Scientist: An exposed phenylalanine stands out at this site on ribonuclease VapC from Cytophagales, a mostly helical surface that also includes leucines, serines and aspartates. The binder is a 66-residue minibinder.

The target sequence is: MGAEYLADTNAVIDLVLGRLPLVSAEWLDQRLDQQLVALSVITRIELLTKIEPATEYAFMQSFVQSVEVFPLDEPVVQQTIRLRQQHRIKLPDAIIAATALVHGLPLLTRNAADFQKITGLVVVDPHDPAQLPAR

The starting binder is: SAEARRIGKRKLRVAKGMLDKAAGQGQPLTPEAERQVRDNLLMAHEYLKDDPANADLVAEVERLLQ

Backbone model:
Amino acid sequence: MGAEYLADTNAVIDLVLGRLPLVSAEWLDQRLDQQLVALSVITRIELLTKIEPATEYAFMQSFVQSVEVFPLDEPVVQQTIRLRQQHRIKLPDAIIAATALVHGLPLLTRNAADFQKITGLVVVDPHDPAQLPAR
Amino acid sequence: SAEARRIGKRKLRVAKGMLDKAAGQGQPLTPEAERQVRDNLLMAHEYLKDDPANADLVAEVERLLQ
Repeated sequence: MGAEYLADTNAVIDLVLGRLPLVSAEWLDQRLDQQLVALSVITRIELLTKIEPATEYAFMQSFVQSVEVFPLDEPVVQQTIRLRQQHRIKLPDAIIAATALVHGLPLLTRNAADFQKITGLVVVDPHDPAQLPAR
Repeated sequence: SAEARRIGKRKLRVAKGMLDKAAGQGQPLTPEAERQVRDNLLMAHEYLKDDPANADLVAEVERLLQ
């Protein structure tokens, strides 16, 4: 029972705040129901520092506890170092991308341009329903 | 409404996800996590209870609150 996707911070915020197309929100909700979505530790940190309004903070704490959160362990650290050496990528994004690469997961993100240069990283934009697998 | 149903389902899912994660790890929830599970279930109930179309979801929420 392993994760099939890594969600970036904005994908989660957009789901919670109702900013995704309905088809995309239903698709992501279904994968969350099946325990198929994980987060990096950076996404955990950002969700709990960026979410507004304050009424959504308590829910976000519960949400993070309901899903798998991958740590910044040695494999992720080494991959982050490699990505930062190869690309002009901000450190939080490098950690998220490295986490996806280490765990072999597609990254759910709207910011495909920030990640598209990274060899081996599959990027899926949840704001574009055409990119979402039918199942 | 469809919006209330969506919000209520999401609260129910988070509570179930916390319970499932703890069971998979063989670890009981902390008292704080138990409170969070209960709070999410109570909120799910509030969002779902007034529409008969949600009866199956309400029954599930009530079962988990026992």

How do they meet?

Colleague: Mainly through the binder's first helix. Its Arg10 and Arg13 lie by target Asp29, Lys11 and Val14 touch that phenylalanine, Phe59, and Met18 and Lys21 sit near target Gln65. Nothing here is measured: the structures are computed, and each mutation's effect is inferred from how favorable the predicted interface looks. Every variant is compared with the parent, meaning the best design so far.

Scientist: What does Arg10His do in the binder's first helix?

Colleague: It is predicted to weaken binding. Arginine forms a salt bridge with target Asp29 and lies against target Leu15, hydrogen bonding to its backbone. Histidine is shorter and mostly neutral, so it may lose these links, but the variant cannot be placed reliably. Arg10 stays.

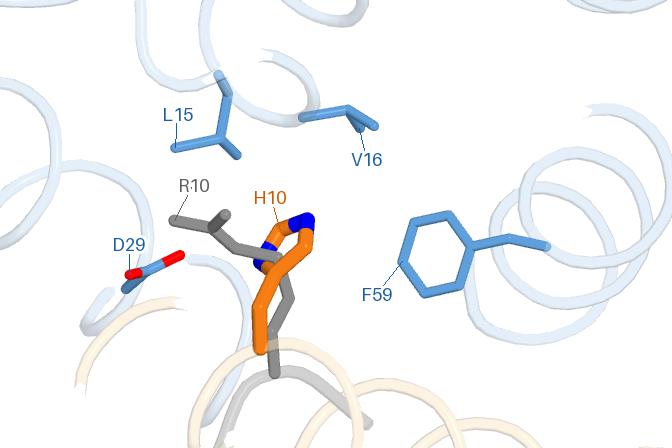
Arg10His near target Leu15, Val16, Asp29 and Phe59, with the old side chain gray, the new one orange and target residues blue. Throughout, dashed lines are the polar contacts of just the one model drawn; the text counts only contacts that most of the models share.

Scientist: And Gly17Ser, further along that helix?

Colleague: That is predicted to be harmless, with no real gain. Glycine only grazes target Gln35 and Ser66. Serine rests on Ser66 and hydrogen bonds to its backbone, but binder Met18 loses its packing against Ser66, as does binder Lys21 against target Val67. These changes may cancel, and the parent keeps glycine.

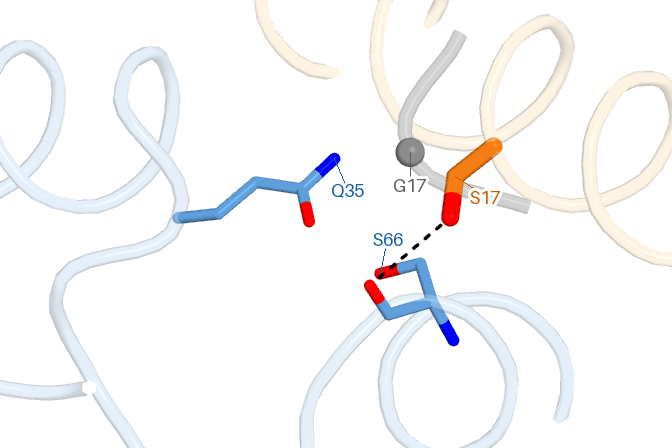
Gly17Ser beside target Gln35 and Ser66.

Scientist: What about Arg13His in the binder?

Colleague: Predicted binding is about the same. Arginine lies across target Asp29, Leu32 and Asp33, pairing its charge with the aspartates. Histidine gives up the salt bridges, still touches Leu32 and Asp33, and hydrogen bonds to the Leu32 backbone. Positive charge seems dispensable here, though the mutation is not kept.

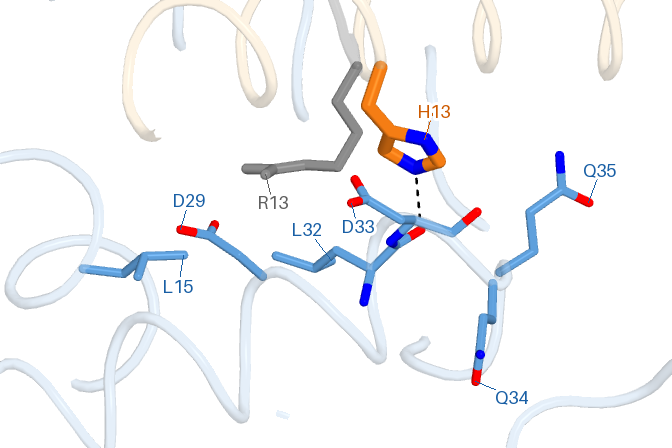
Arg13His with target Asp29, Leu32 and Asp33.

Scientist: How does the binder fare with Arg10Gln?

Colleague: It is a far better predicted binder and becomes the parent. The salt bridge to target Asp29 goes, but glutamine hydrogen bonds to the backbone of target Leu15 and Val16 and sits against Val16 and Phe59. Binder Arg6 also joins in, bonding to the Val16 backbone and touching target Gly18. A neutral amide may suit this exposed backbone better than arginine's bulkier tip, and the Arg6 contacts may supply part of the gain.

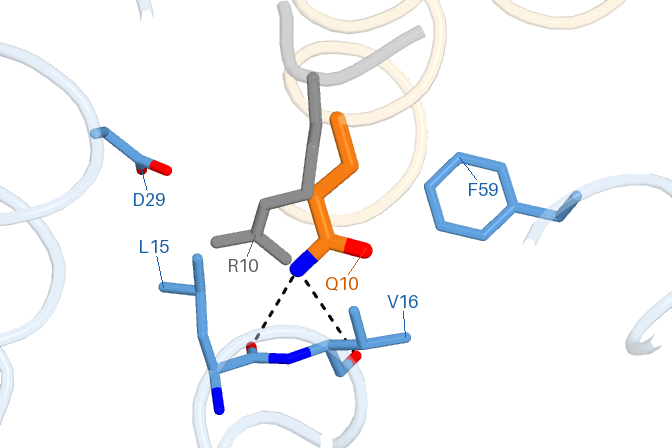
Arg10Gln among target Leu15, Val16, Asp29 and Phe59.

Scientist: With Gln10 in the binder, what does Arg13Ile do?

Colleague: It is predicted to strengthen binding, and it is carried forward. In this parent, arginine touches target Asp29 and Leu32 and forms a salt bridge only with Asp29. Isoleucine fits against Asp29, Leu32 and Asp33. Binder Arg6 gains a hydrogen bond to the backbone of target Leu15, while Gln10 loses its packing on target Val16. Despite the nearby acids, covering Leu32 with a nonpolar side chain appears to be worth more than pairing charges.

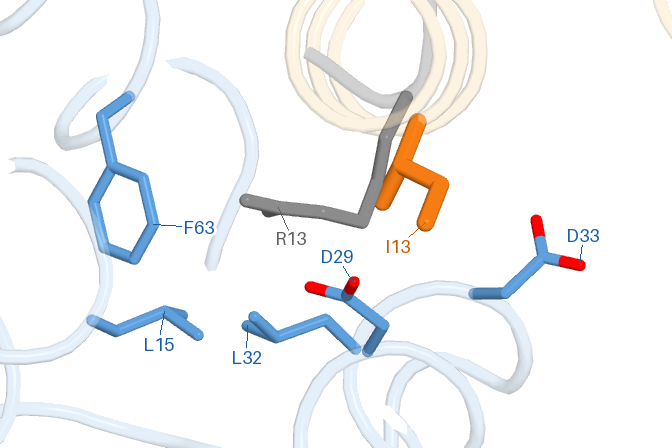
Arg13Ile near target Asp29, Leu32, Asp33 and Phe63.

Scientist: What happens with Gln10His on this parent?

Colleague: The variant is a much poorer predicted binder, so Gln10 remains. Glutamine hydrogen bonds to the backbone of target Leu15, whereas histidine yields no dependable model of the complex. Histidine now trails both arginine and glutamine here, perhaps because its rigid ring cannot aim a donor at that backbone as their flexible chains can.

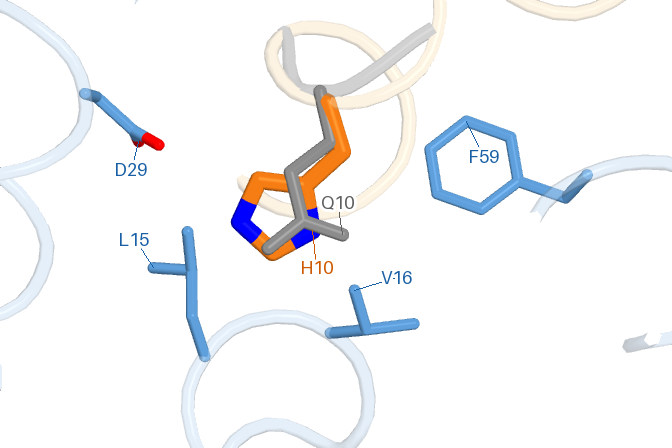
Gln10His laid onto the parent's pose, with target Leu15, Val16, Asp29 and Phe59.

Scientist: And Val14Asn, in the middle of the binder's first helix?

Colleague: It is predicted to be very damaging and is dropped. Valine nestles against target Phe59, Ser62 and Phe63. With asparagine the binder's placement is uncertain. The side chains are similar in size, so the likely problem is a polar amide giving up water to face aromatic rings.

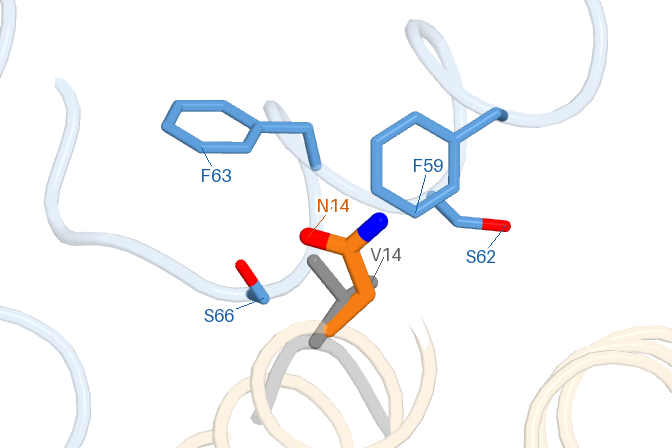
Val14Asn overlaid on the parent's pose beside target Phe59, Ser62 and Phe63.

Scientist: What comes of reversing a binder charge with Asp20Lys?

Colleague: The reversal is predicted to be helpful, and Lys20 enters the parent. Aspartate simply rests against target Gln35. Lysine keeps that contact and reaches target Asp33, making a salt bridge and a hydrogen bond to its backbone. A long, positive side chain plausibly turns repulsion from this acidic patch into attraction.

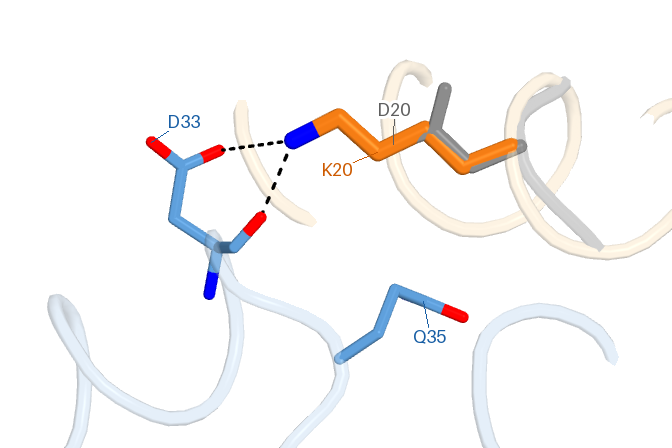
Asp20Lys with target Asp33 and Gln35.

Scientist: What about Asn40Ser, on the binder's second helix?

Colleague: That gives a poorer predicted binder, so Asn40 is retained. Asparagine hydrogen bonds to target Ser62, while serine makes no consistent contact with the target. Serine can form hydrogen bonds too, but is probably too short to span this gap.

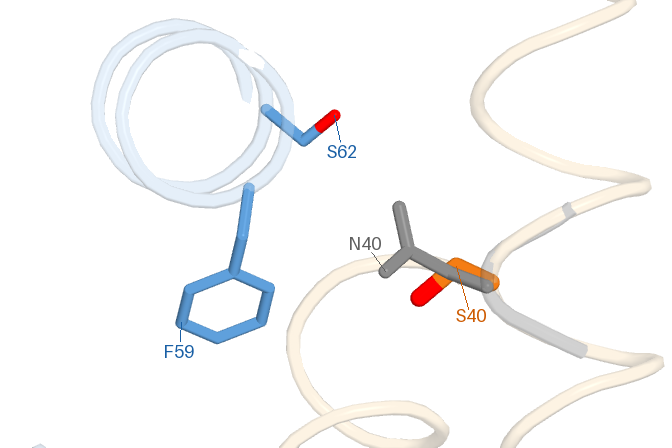
Asn40Ser near target Phe59 and Ser62.

Scientist: Back on the binder's first helix, how does Gly17Arg do?

Colleague: It is predicted to weaken binding greatly, and glycine stays. Where glycine just brushes target Gln35 and Ser66, arginine leaves the complex without a trustworthy arrangement. Since serine is tolerated, I infer that the helix passes close enough to the target to admit only a small residue.

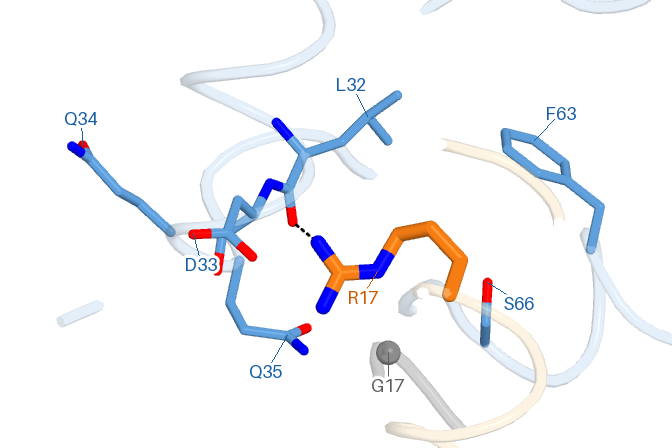
Gly17Arg among target Leu32, Asp33, Gln35, Phe63 and Ser66.

Scientist: And the binder mutation Lys11Ile?

Colleague: It is predicted to be tolerated, leaving binding essentially unchanged. Either side chain leans on target Phe59, suggesting that lysine's hydrocarbon stem already does what isoleucine can. Binder Lys21 gains a hydrogen bond to the backbone of target Val64, without evident benefit. The parent keeps Lys11.

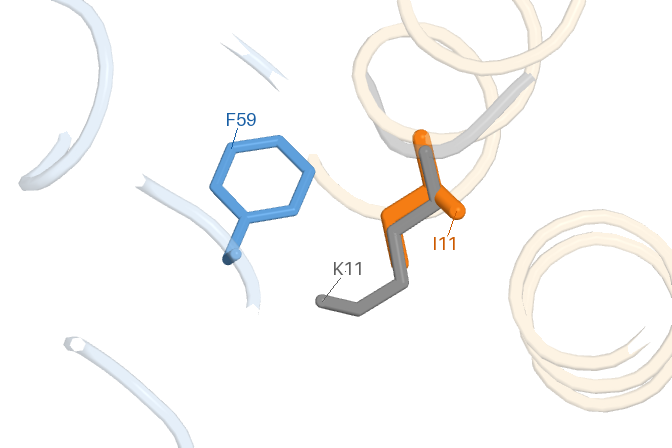
Lys11Ile beside target Phe59.

Scientist: What does Arg6Trp do, near the start of the binder?

Colleague: This one is predicted to be harmful and is left behind. Arginine hydrogen bonds to the backbone of target Leu15 and Val16 and touches Gly18 in the adjoining loop. Tryptophan instead lies against target Leu15, Ala25 and Asp29. Carbonyls at a helix end often lack partners, and the new packing apparently fails to repay the lost bonds.

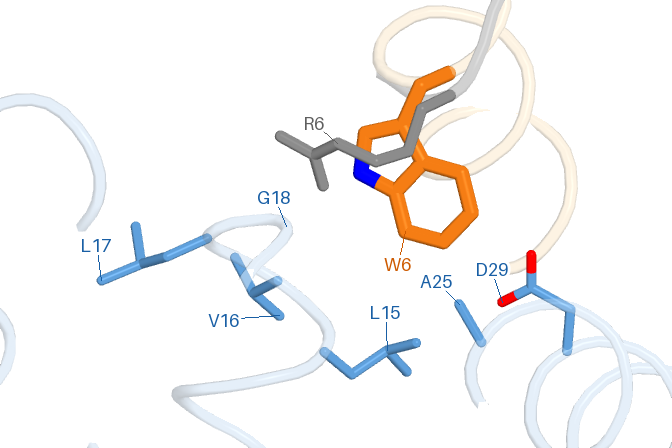
Arg6Trp with target Leu15, Val16, Gly18, Ala25 and Asp29.

Scientist: How about Met18Asp in the binder?

Colleague: It makes a far poorer predicted binder, so Met18 stays. Methionine stretches over target Ser62, Gln65 and Ser66. Aspartate loses Ser62 but still touches the others, hydrogen bonding to Gln65 and the Ser66 backbone. Those contacts alone don't explain so large a drop. Partly burying a charge may cost more than the new bonds return.

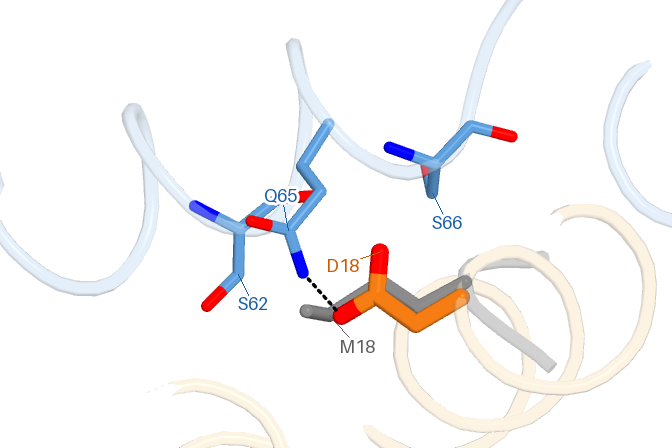
Met18Asp near target Ser62, Gln65 and Ser66.

Scientist: What is the effect of Val14Trp on the binder?

Colleague: It is predicted to weaken binding sharply and is not adopted. Valine's fit against target Phe59, Ser62 and Phe63 gives way to an uncertain placement. Tryptophan is largely nonpolar but probably too big. Taken with asparagine, it suggests that both size and polarity matter here.

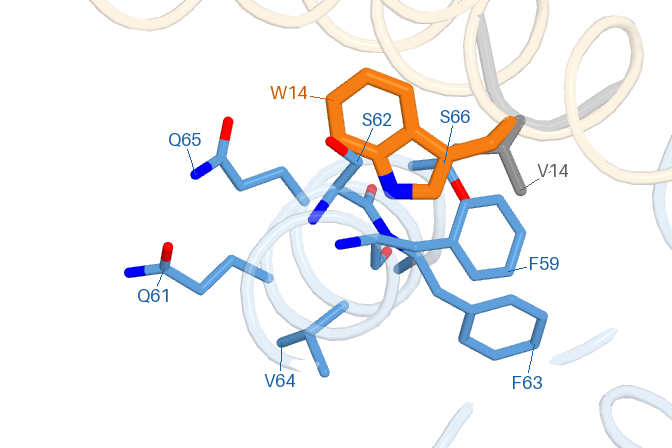
Val14Trp laid onto the parent's pose, with target Phe59, Ser62, Phe63 and Ser66.

Scientist: And Val61Ala, in the binder's third helix?

Colleague: It is predicted to be harmless, with no advantage either. Neither valine nor alanine has a lasting contact with the target, which fits that result. The parent is unchanged.

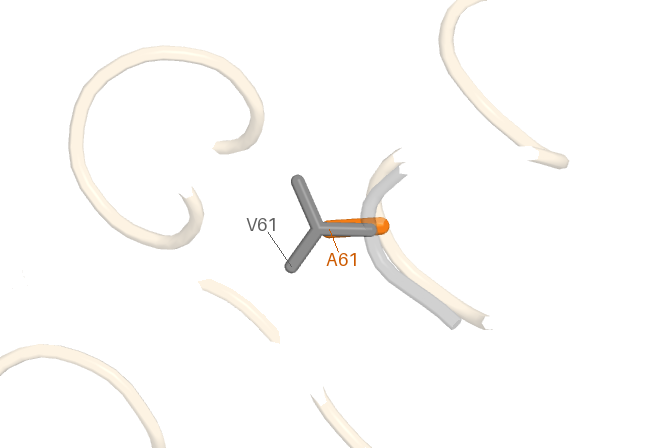
Val61Ala, with no target residue near enough to be drawn.

Scientist: What happens with Lys21Phe, late in the binder's first helix?

Colleague: The mutation is predicted to be highly damaging, so lysine remains. Lysine lies along target Gln65 and Val67 and hydrogen bonds to their backbone, where a helix runs into a loop. Phenylalanine has no side-chain donor, which may be why no convincing bound arrangement emerges.

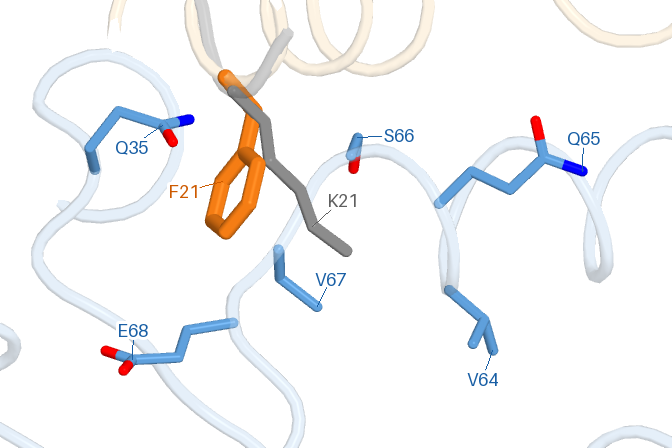
Lys21Phe overlaid on the parent's pose near target Gln65, Ser66 and Val67.

Scientist: And Lys21Trp at the same position?

Colleague: It too is a much poorer predicted binder and is set aside. No reliable model shows what replaces lysine's bonds to target Gln65 and Val67. Tryptophan does have a donor, but its bulky ring presumably cannot approach the backbone as lysine's slender, charged tip does.

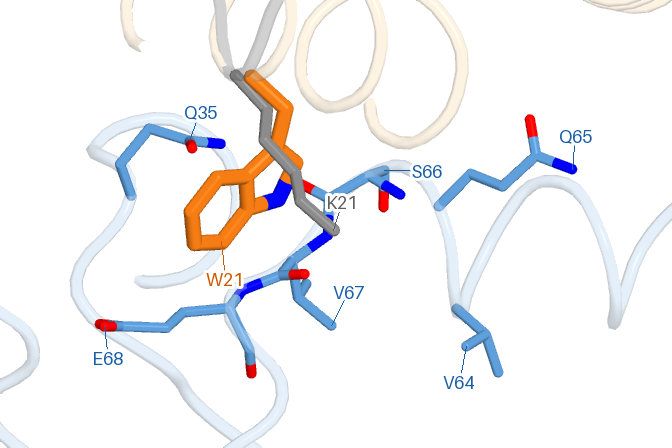
Lys21Trp placed on the parent's pose beside target Gln65, Ser66 and Val67.

Scientist: Which design is best overall?

Colleague: The one carrying Arg10Gln+Arg13Ile+Asp20Lys, a far better predicted binder than the start, with a confidently modelled interface.

Its sequence is: SAEARRIGKQKLIVAKGMLKKAAGQGQPLTPEAERQVRDNLLMAHEYLKDDPANADLVAEVERLLQ

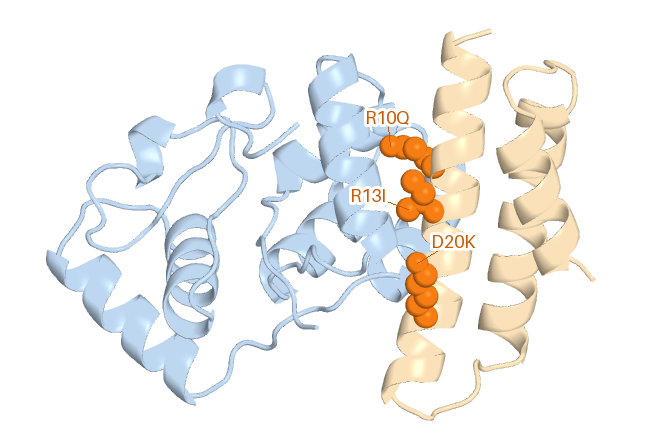
The whole final complex, with the target pale blue, the binder pale orange and side chains that differ from the start as orange spheres.

Scientist: So what does this target want from a binder?

Colleague: The predictions favor a helix with a nonpolar middle and flexible hydrogen bond donors toward each end. In the middle, binder Ile13 covers target Leu32, compact Val14 meets target Phe59 and Phe63, and Met18 spans target Ser62, Gln65 and Ser66. Binder position 17 should stay small, while position 11 accepts lysine or isoleucine.

Toward the ends, binder Arg6 and Gln10 engage the backbone around target Leu15, and Lys21 engages that of target Gln65 and Val67. Binder Lys20 supplies positive charge to target Asp33, and Asn40 reaches target Ser62 from the second helix. Binder Lys16 also pairs with Asp33, and Gln36 bonds to target Gln65, though no variant tests either.

The predictions disfavor aromatic rings in place of the donors at binder positions 6, 10 and 21, bulk at 14 or 17, a polar amide at 14, an acid at 18 and a shorter side chain at 40.